Interviewer: The target is Peptidase M10 serralysin C-terminal domain-containing protein, from Sphingomonas sp. NBWT7.

Target sequence: MNGGSGNDTLLSSSGGGITRGGDGNDTIRGYGLVLGDAGSDTFVYDATSSYSGATIGDFTRGEDKMDLSALDIDYNNLSFIRAENYLVVFVVDDAGNYTGQGFAAKDVPFLLESDFLF

Starting binder: DPERERSLESRREVRRSLERLLRLARKQGGKNSPAGRNFRFFIDLLEEMSEDEREVAREALKEWEKLQ

This is the structural model for those sequences.
């Protein structure tokens, strides 16, 4: 799926595949590999998806945002695991136990609170 | 070798995380639970990495197949 130019809102389909925002400031929901391409993009994690987990392939800190507002959590509910060139993010409860939700960012060494919308 | 040591520690952390997800998936109802889906997501991610991480994925996939 490719949004092309302009500010688009994209919802990736089931079954995986690649979703691209294209040029412009895009809002992208989905699972599988998602790419914002050029612009200030917002990657939305939709916990209602049956196939949770998305890999953001080109997140740019200071330009893009990860929108976790649908999850009703804050930064302290995130656990980060580095695996080669991926930063894997799992949601934890206030006691630090995994809740079962997660996603990943490729080629991103770290994420700070300012990289998210809660 | 500091790079080798960091790689070994990273793989240990990955294995611990997979074990936590696997245990949670069993409690949540298996493959179609949130933890089960993220366990499989992590397997698929590791399969895109180097051979050492792909071996971790193959081991984890065997446990995936045992989930209800």
């Amino acid at each position: 799926m490719n949004g092309g130019s302009g500010n688009d809102t994209l919802l990736s389909s089931s079954g995986g595949g690649i979703t691209r925002g294209g040029d412009g400031n895009d809002t992208i929901r989905g699972y599988g590999l998602v790419l914002g391409d050029a612009g200030s993009d917002t990657f939305v994690y939709d916990a209602t998806s049956s196939y949770s987990g998305a890999t953001i392939g080109d997140f740019t800190r200071g330009e893009d945002k990860m929108d976790l507002s649908a999850l009703d959590i804050d930064y302290n509910n995130l656990s980060f695991i580095r695996a080669e060139n991926y930063l894997v993010v799992f949601v934890v409860d206030d006691a630090g136990n995994y809740t079962g939700q997660g996603f990943a960012a490729k080629d991103v060494p770290f994420l700070l609170e300012s990289d998210f919308l809660f | 070798d500091p790079e080798r040591e960091r790689s070994l520690e990273s793989r240990r952390e990955v294995r611990r995380s997979l074990e936590r997800l696997l245990r949670l998936a069993r409690k949540q109802g298996g493959k179609n639970s949130p933890a089960g889906r993220n366990f499989r997501f992590f397997i698929d991610l590791l399969e895109e990495m180097s051979e050492d991480e792909r071996e971790v994925a193959r081991e984890a996939l065997k446990e995936w197949e045992k989930l209800q």

Designer: Every structure and outcome here is a computed prediction, untested by experiment.

Interviewer: The first variant is S17M+F41N+M49V. What do those binder residues touch?

Designer: S17 hydrogen-bonds to target Y98, F41 lies against target G53, A54, F103 and A104, and the binder's M49 meets target A83, E84 and Y86. The variant badly underperforms in silico, with no reliable placement. Trading a broad ring for a small amide may leave a nonpolar patch uncovered.

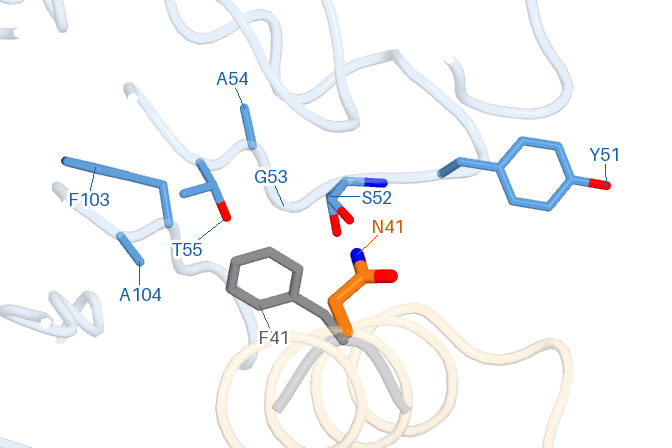
F41N overlaid on the baseline pose near target G53, F103 and A104, with old side chain gray, new orange and target residues blue. Throughout, dashed lines are the polar contacts of just the one model drawn; only those that persist from model to model count as bonds in the text.

Interviewer: What about Q28L+R37Y+L45M?

Designer: Q28 hydrogen-bonds to the backbone of target T99, R37 grazes target S50, Y51 and S52, and L45 rests on target Y86. The modelled interface deteriorates sharply. No dependable pose emerges, so the cause is unclear.

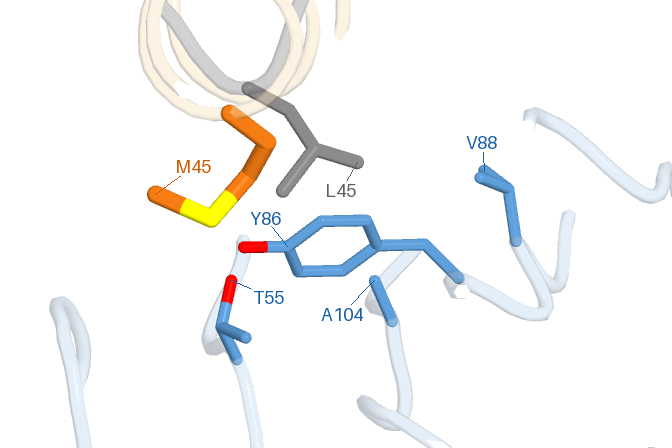
L45M overlaid on the baseline pose near target Y86, V88 and A104.

Interviewer: And R20M+A35R+R37E?

Designer: R20 leans on target Y98, A35 skims target G100, and R37 sits at the rim. These changes are predicted to destabilize the complex greatly, leaving its arrangement uncertain. The charge reversal at 37 or the added bulk at 35 could be responsible.

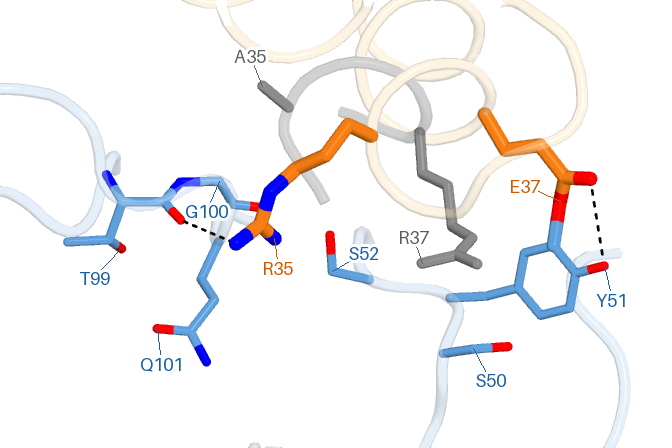
R37E and A35R near target Y51, S52 and G100.

Interviewer: How does R20L+R37N+E48D fare?

Designer: It replaces the same two arginines, plus E48, which brushes target Y86. It underperforms in silico. L20 still meets target Y98, N37 reaches target Y51, and D48 remains marginal. Binder S17 and L24 lose packing on target Y98 and T99 respectively, perhaps outweighing gains by binder N38 and F42.

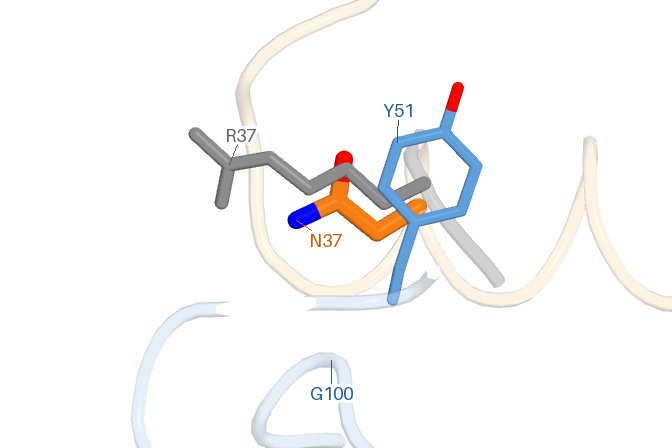
R37N near target Y51 and G100, with the old binder overlaid on the new pose.

Interviewer: What happens with S17F+R20V+R37T?

Designer: S17 and R20 both contact target Y98 from the first helix, while R37 lies on the second. The modelled interface deteriorates severely, and the binder finds no convincing position. Phenylalanine cannot make serine's hydrogen bond and needs much more room, which may contribute.

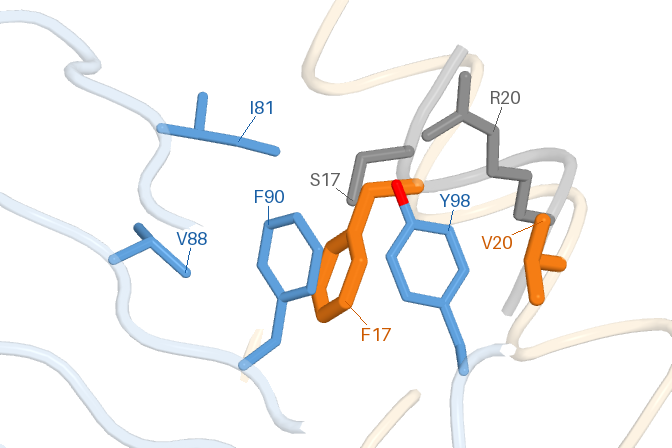
S17F and R20V near target I81, F90 and Y98.

Interviewer: Next is S10H+E13Q+R37H.

Designer: S10 hydrogen-bonds to the backbone of target R82, E13 rests on target I81, and R37 is again by target Y51. The variant falls far below the baseline in silico, with no trustworthy pose. Every replacement of R37 so far has lost ground, though always alongside other changes.

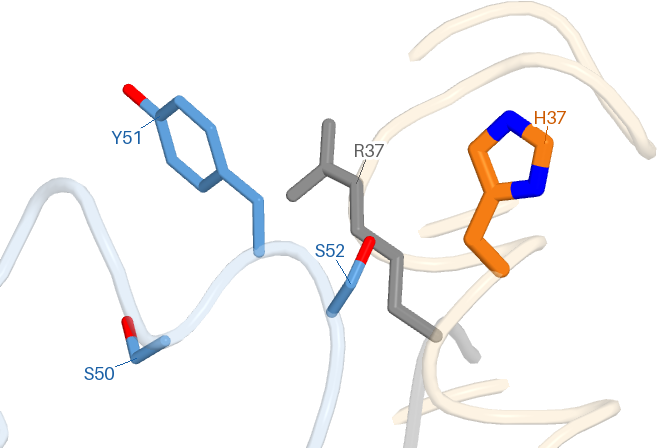
R37H near target S50, Y51 and S52.

Interviewer: What does E13D+L45F+E53D do?

Designer: It shortens E13, beside target I81, and E53, which sits close to the like charge of target E84. It also enlarges L45, against target Y86. The prediction is a strongly destabilized complex without a settled pose. Aspartate keeps the negative charge, and a ring at 45 may be too bulky.

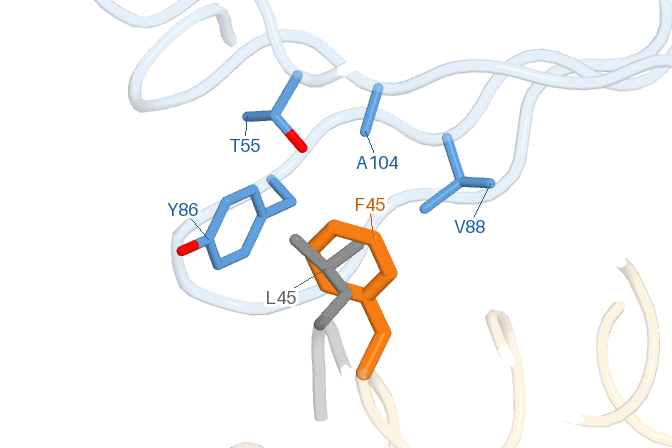
L45F near target Y86, V88 and A104.

Interviewer: And Q28Y+L45Y+E53D?

Designer: Those positions contact target T99, Y86 and E84, respectively. The variant underperforms heavily in silico and cannot be placed reliably. It shares both an aromatic at 45 and aspartate at 53 with the previous variant, so either could be at fault.

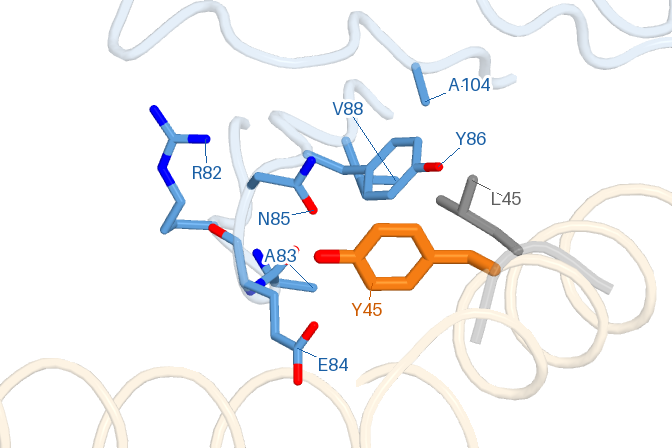
L45Y overlaid on the baseline pose near target Y86, V88 and A104.

Interviewer: What about S7V+M49F+S50G?

Designer: S7 has no lasting contact. In the binder's loop, M49 lies across target A83, E84 and Y86, and S50 hydrogen-bonds to target E84 through backbone and side chain. The modelled interface deteriorates drastically, with no clear pose. Glycine removes the hydroxyl and may loosen the loop.

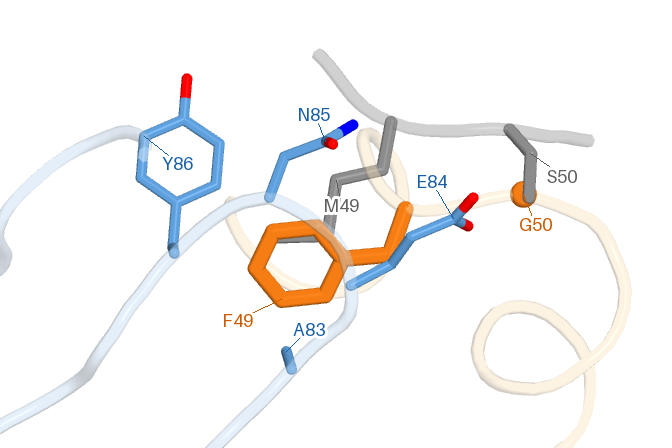
M49F and S50G near target A83, E84 and Y86.

Interviewer: Now N38K+E48R+E53K.

Designer: N38 hydrogen-bonds to the backbone of target G100 and lies along target Q101 and G102. E48 and E53 neighbor target Y86 and E84. This set is predicted to destabilize the complex substantially, and placement is uncertain. Lysine might complement target E84, but it may fit poorly in the close quarters at 38.

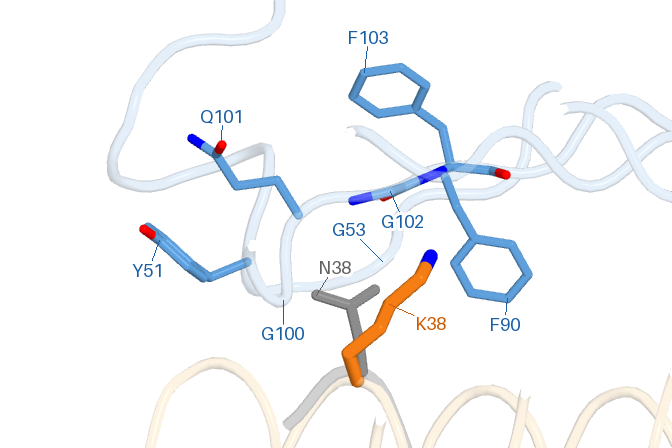
N38K near target F90, G100, Q101 and G102.

Interviewer: How about Q28Y+N38L+L45I?

Designer: Q28 and N38 hydrogen-bond to the target backbone at T99 and G100, and L45 touches target Y86. The variant outperforms the starting design in silico and becomes the baseline. Y28 makes no lasting contact, L38 meets target F90, Y98, G100 and Q101, and I45 reaches V88 and A104 as well as Y86. This broader nonpolar packing may offset the lost hydrogen bonds, including that of binder S17 to target Y98.

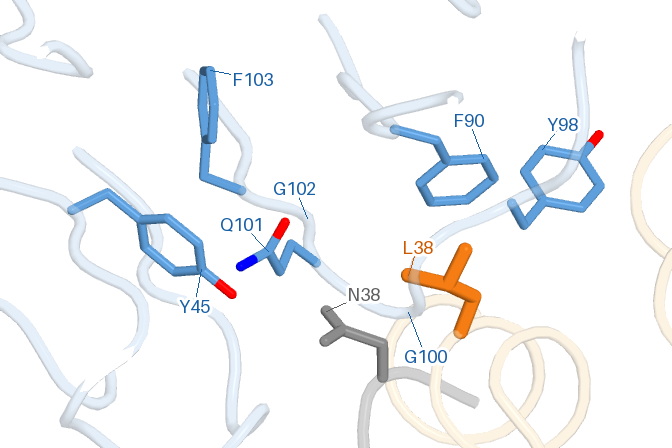
N38L near target F90, Y98, G100 and Q101.

Interviewer: From there, S10P+R20Y+P34A?

Designer: S10 now hydrogen-bonds to the backbone of target R82 and E84, R20 just brushes target Y98, and P34 sits on target Y98 and T99. The modelled interface deteriorates markedly, leaving no credible pose. Proline at 10 may disturb the helix, while alanine at 34 offers less surface.

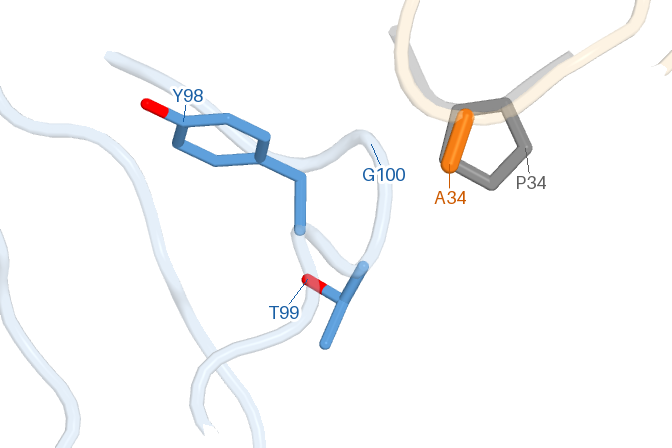
P34A near target Y98, T99 and G100.

Interviewer: What of S10E+L38N+E53F?

Designer: S10 has those backbone bonds, L38 sits by target F90 and G100, and E53 now hardly reaches target E84. Together the changes are predicted to stabilize the complex, and all carry forward. E10 contacts target A83 and hydrogen-bonds to the backbone of E84. The restored N38 bonds to the target backbone at G100 and Q101, suggesting leucine was not essential to the earlier gain. F53 covers target A83 and E84, plausibly helping by replacing an acid with a packing surface.

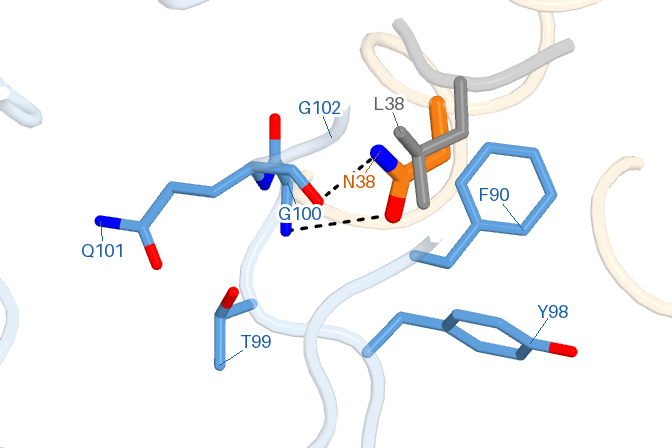
L38N near target F90, G100 and Q101.

Interviewer: And D1G+F42L+E47M?

Designer: D1 and E47 have no persistent target contact, while F42 lies against target I81, V88 and F90. The modelled interface improves, making this the baseline. L42 keeps target V88 and F90 but not I81, and binder F41 gains target A104. G1 and M47 still make no steady contact. The smaller leucine may let the helix settle, though the contacts do not fully explain the gain.

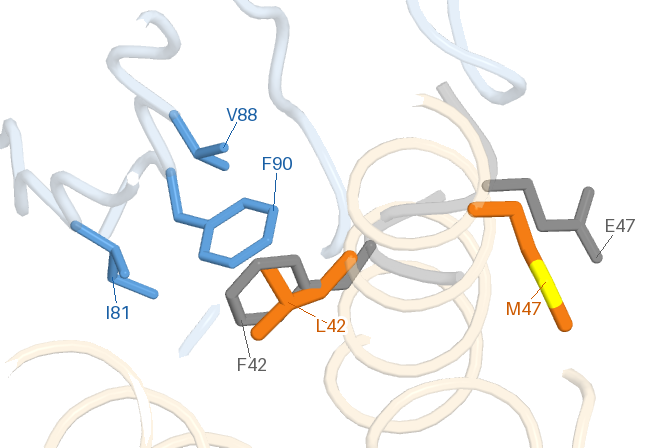
F42L and E47M, with target I81, V88 and F90.

Interviewer: What comes of L42M+E48W+M49L?

Designer: L42 rests on target V88 and F90, E48 now lies against target Y86, and M49 spans target A83, E84 and Y86. The variant underperforms by a wide margin in silico, with no secure pose. Tryptophan may crowd Y86, or branched leucine may fit less well than flexible methionine.

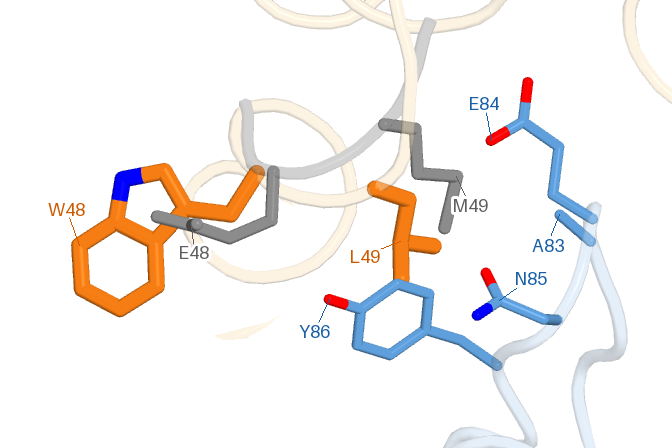
M49L and E48W overlaid on the baseline pose near target A83, E84 and Y86.

Interviewer: And E48Q+M49Y+F53R?

Designer: E48 and M49 share target Y86, while M49 and F53 share target A83 and E84. A large destabilization of the complex is predicted. R53 forms a salt bridge with target E84, but Q48 loses steady contact and Y49 keeps only Y86. Binder E10 loses its contacts too, and L42 leaves target V88. The ion pair apparently cannot repay those losses.

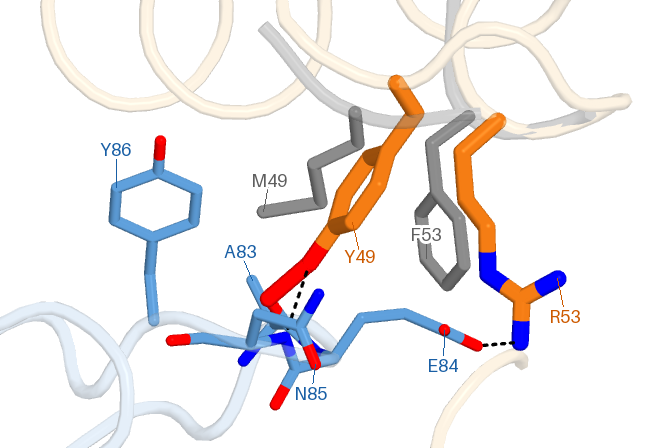
M49Y and F53R near target A83, E84 and Y86.

Interviewer: Which design is best overall, and what does this target want?

Designer: The best carries D1G+S10E+Q28Y+F42L+L45I+E47M+E53F. It far outperforms the start in silico, with a confidently predicted interface.

Final binder: GPERERSLEERREVRRSLERLLRLARKYGGKNSPAGRNFRFLIDILMEMSEDFREVAREALKEWEKLQ

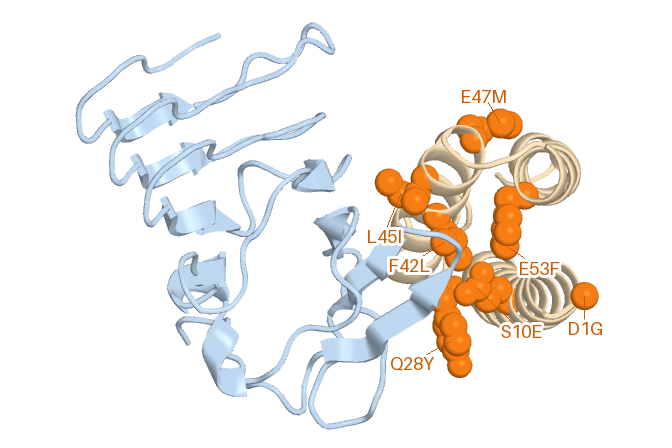
The final complex, with target pale blue, binder pale orange and side chains that differ from the start as orange spheres.

Designer: The predictions favor a nonpolar core on the binder's second helix: aromatic F41 with aliphatic L42 and I45, covering target Y86, V88, F90, F103 and A104. Beside it, binder N38 supplies an amide for the backbone of target G100, though leucine is also accommodated. Binder R37 meets target Y51 and the backbone of T99, while binder R20, L21 and L24 gather on target Y98.

Around target A83 and E84, they favor packing from binder M49 and F53, with hydrogen bonds from binder E10 and S50. They argue against aromatics or methionine at binder position 45, positive charge at 53, and replacing R20, R37, E48 or M49. Every variant combines several changes, so these preferences remain inferences.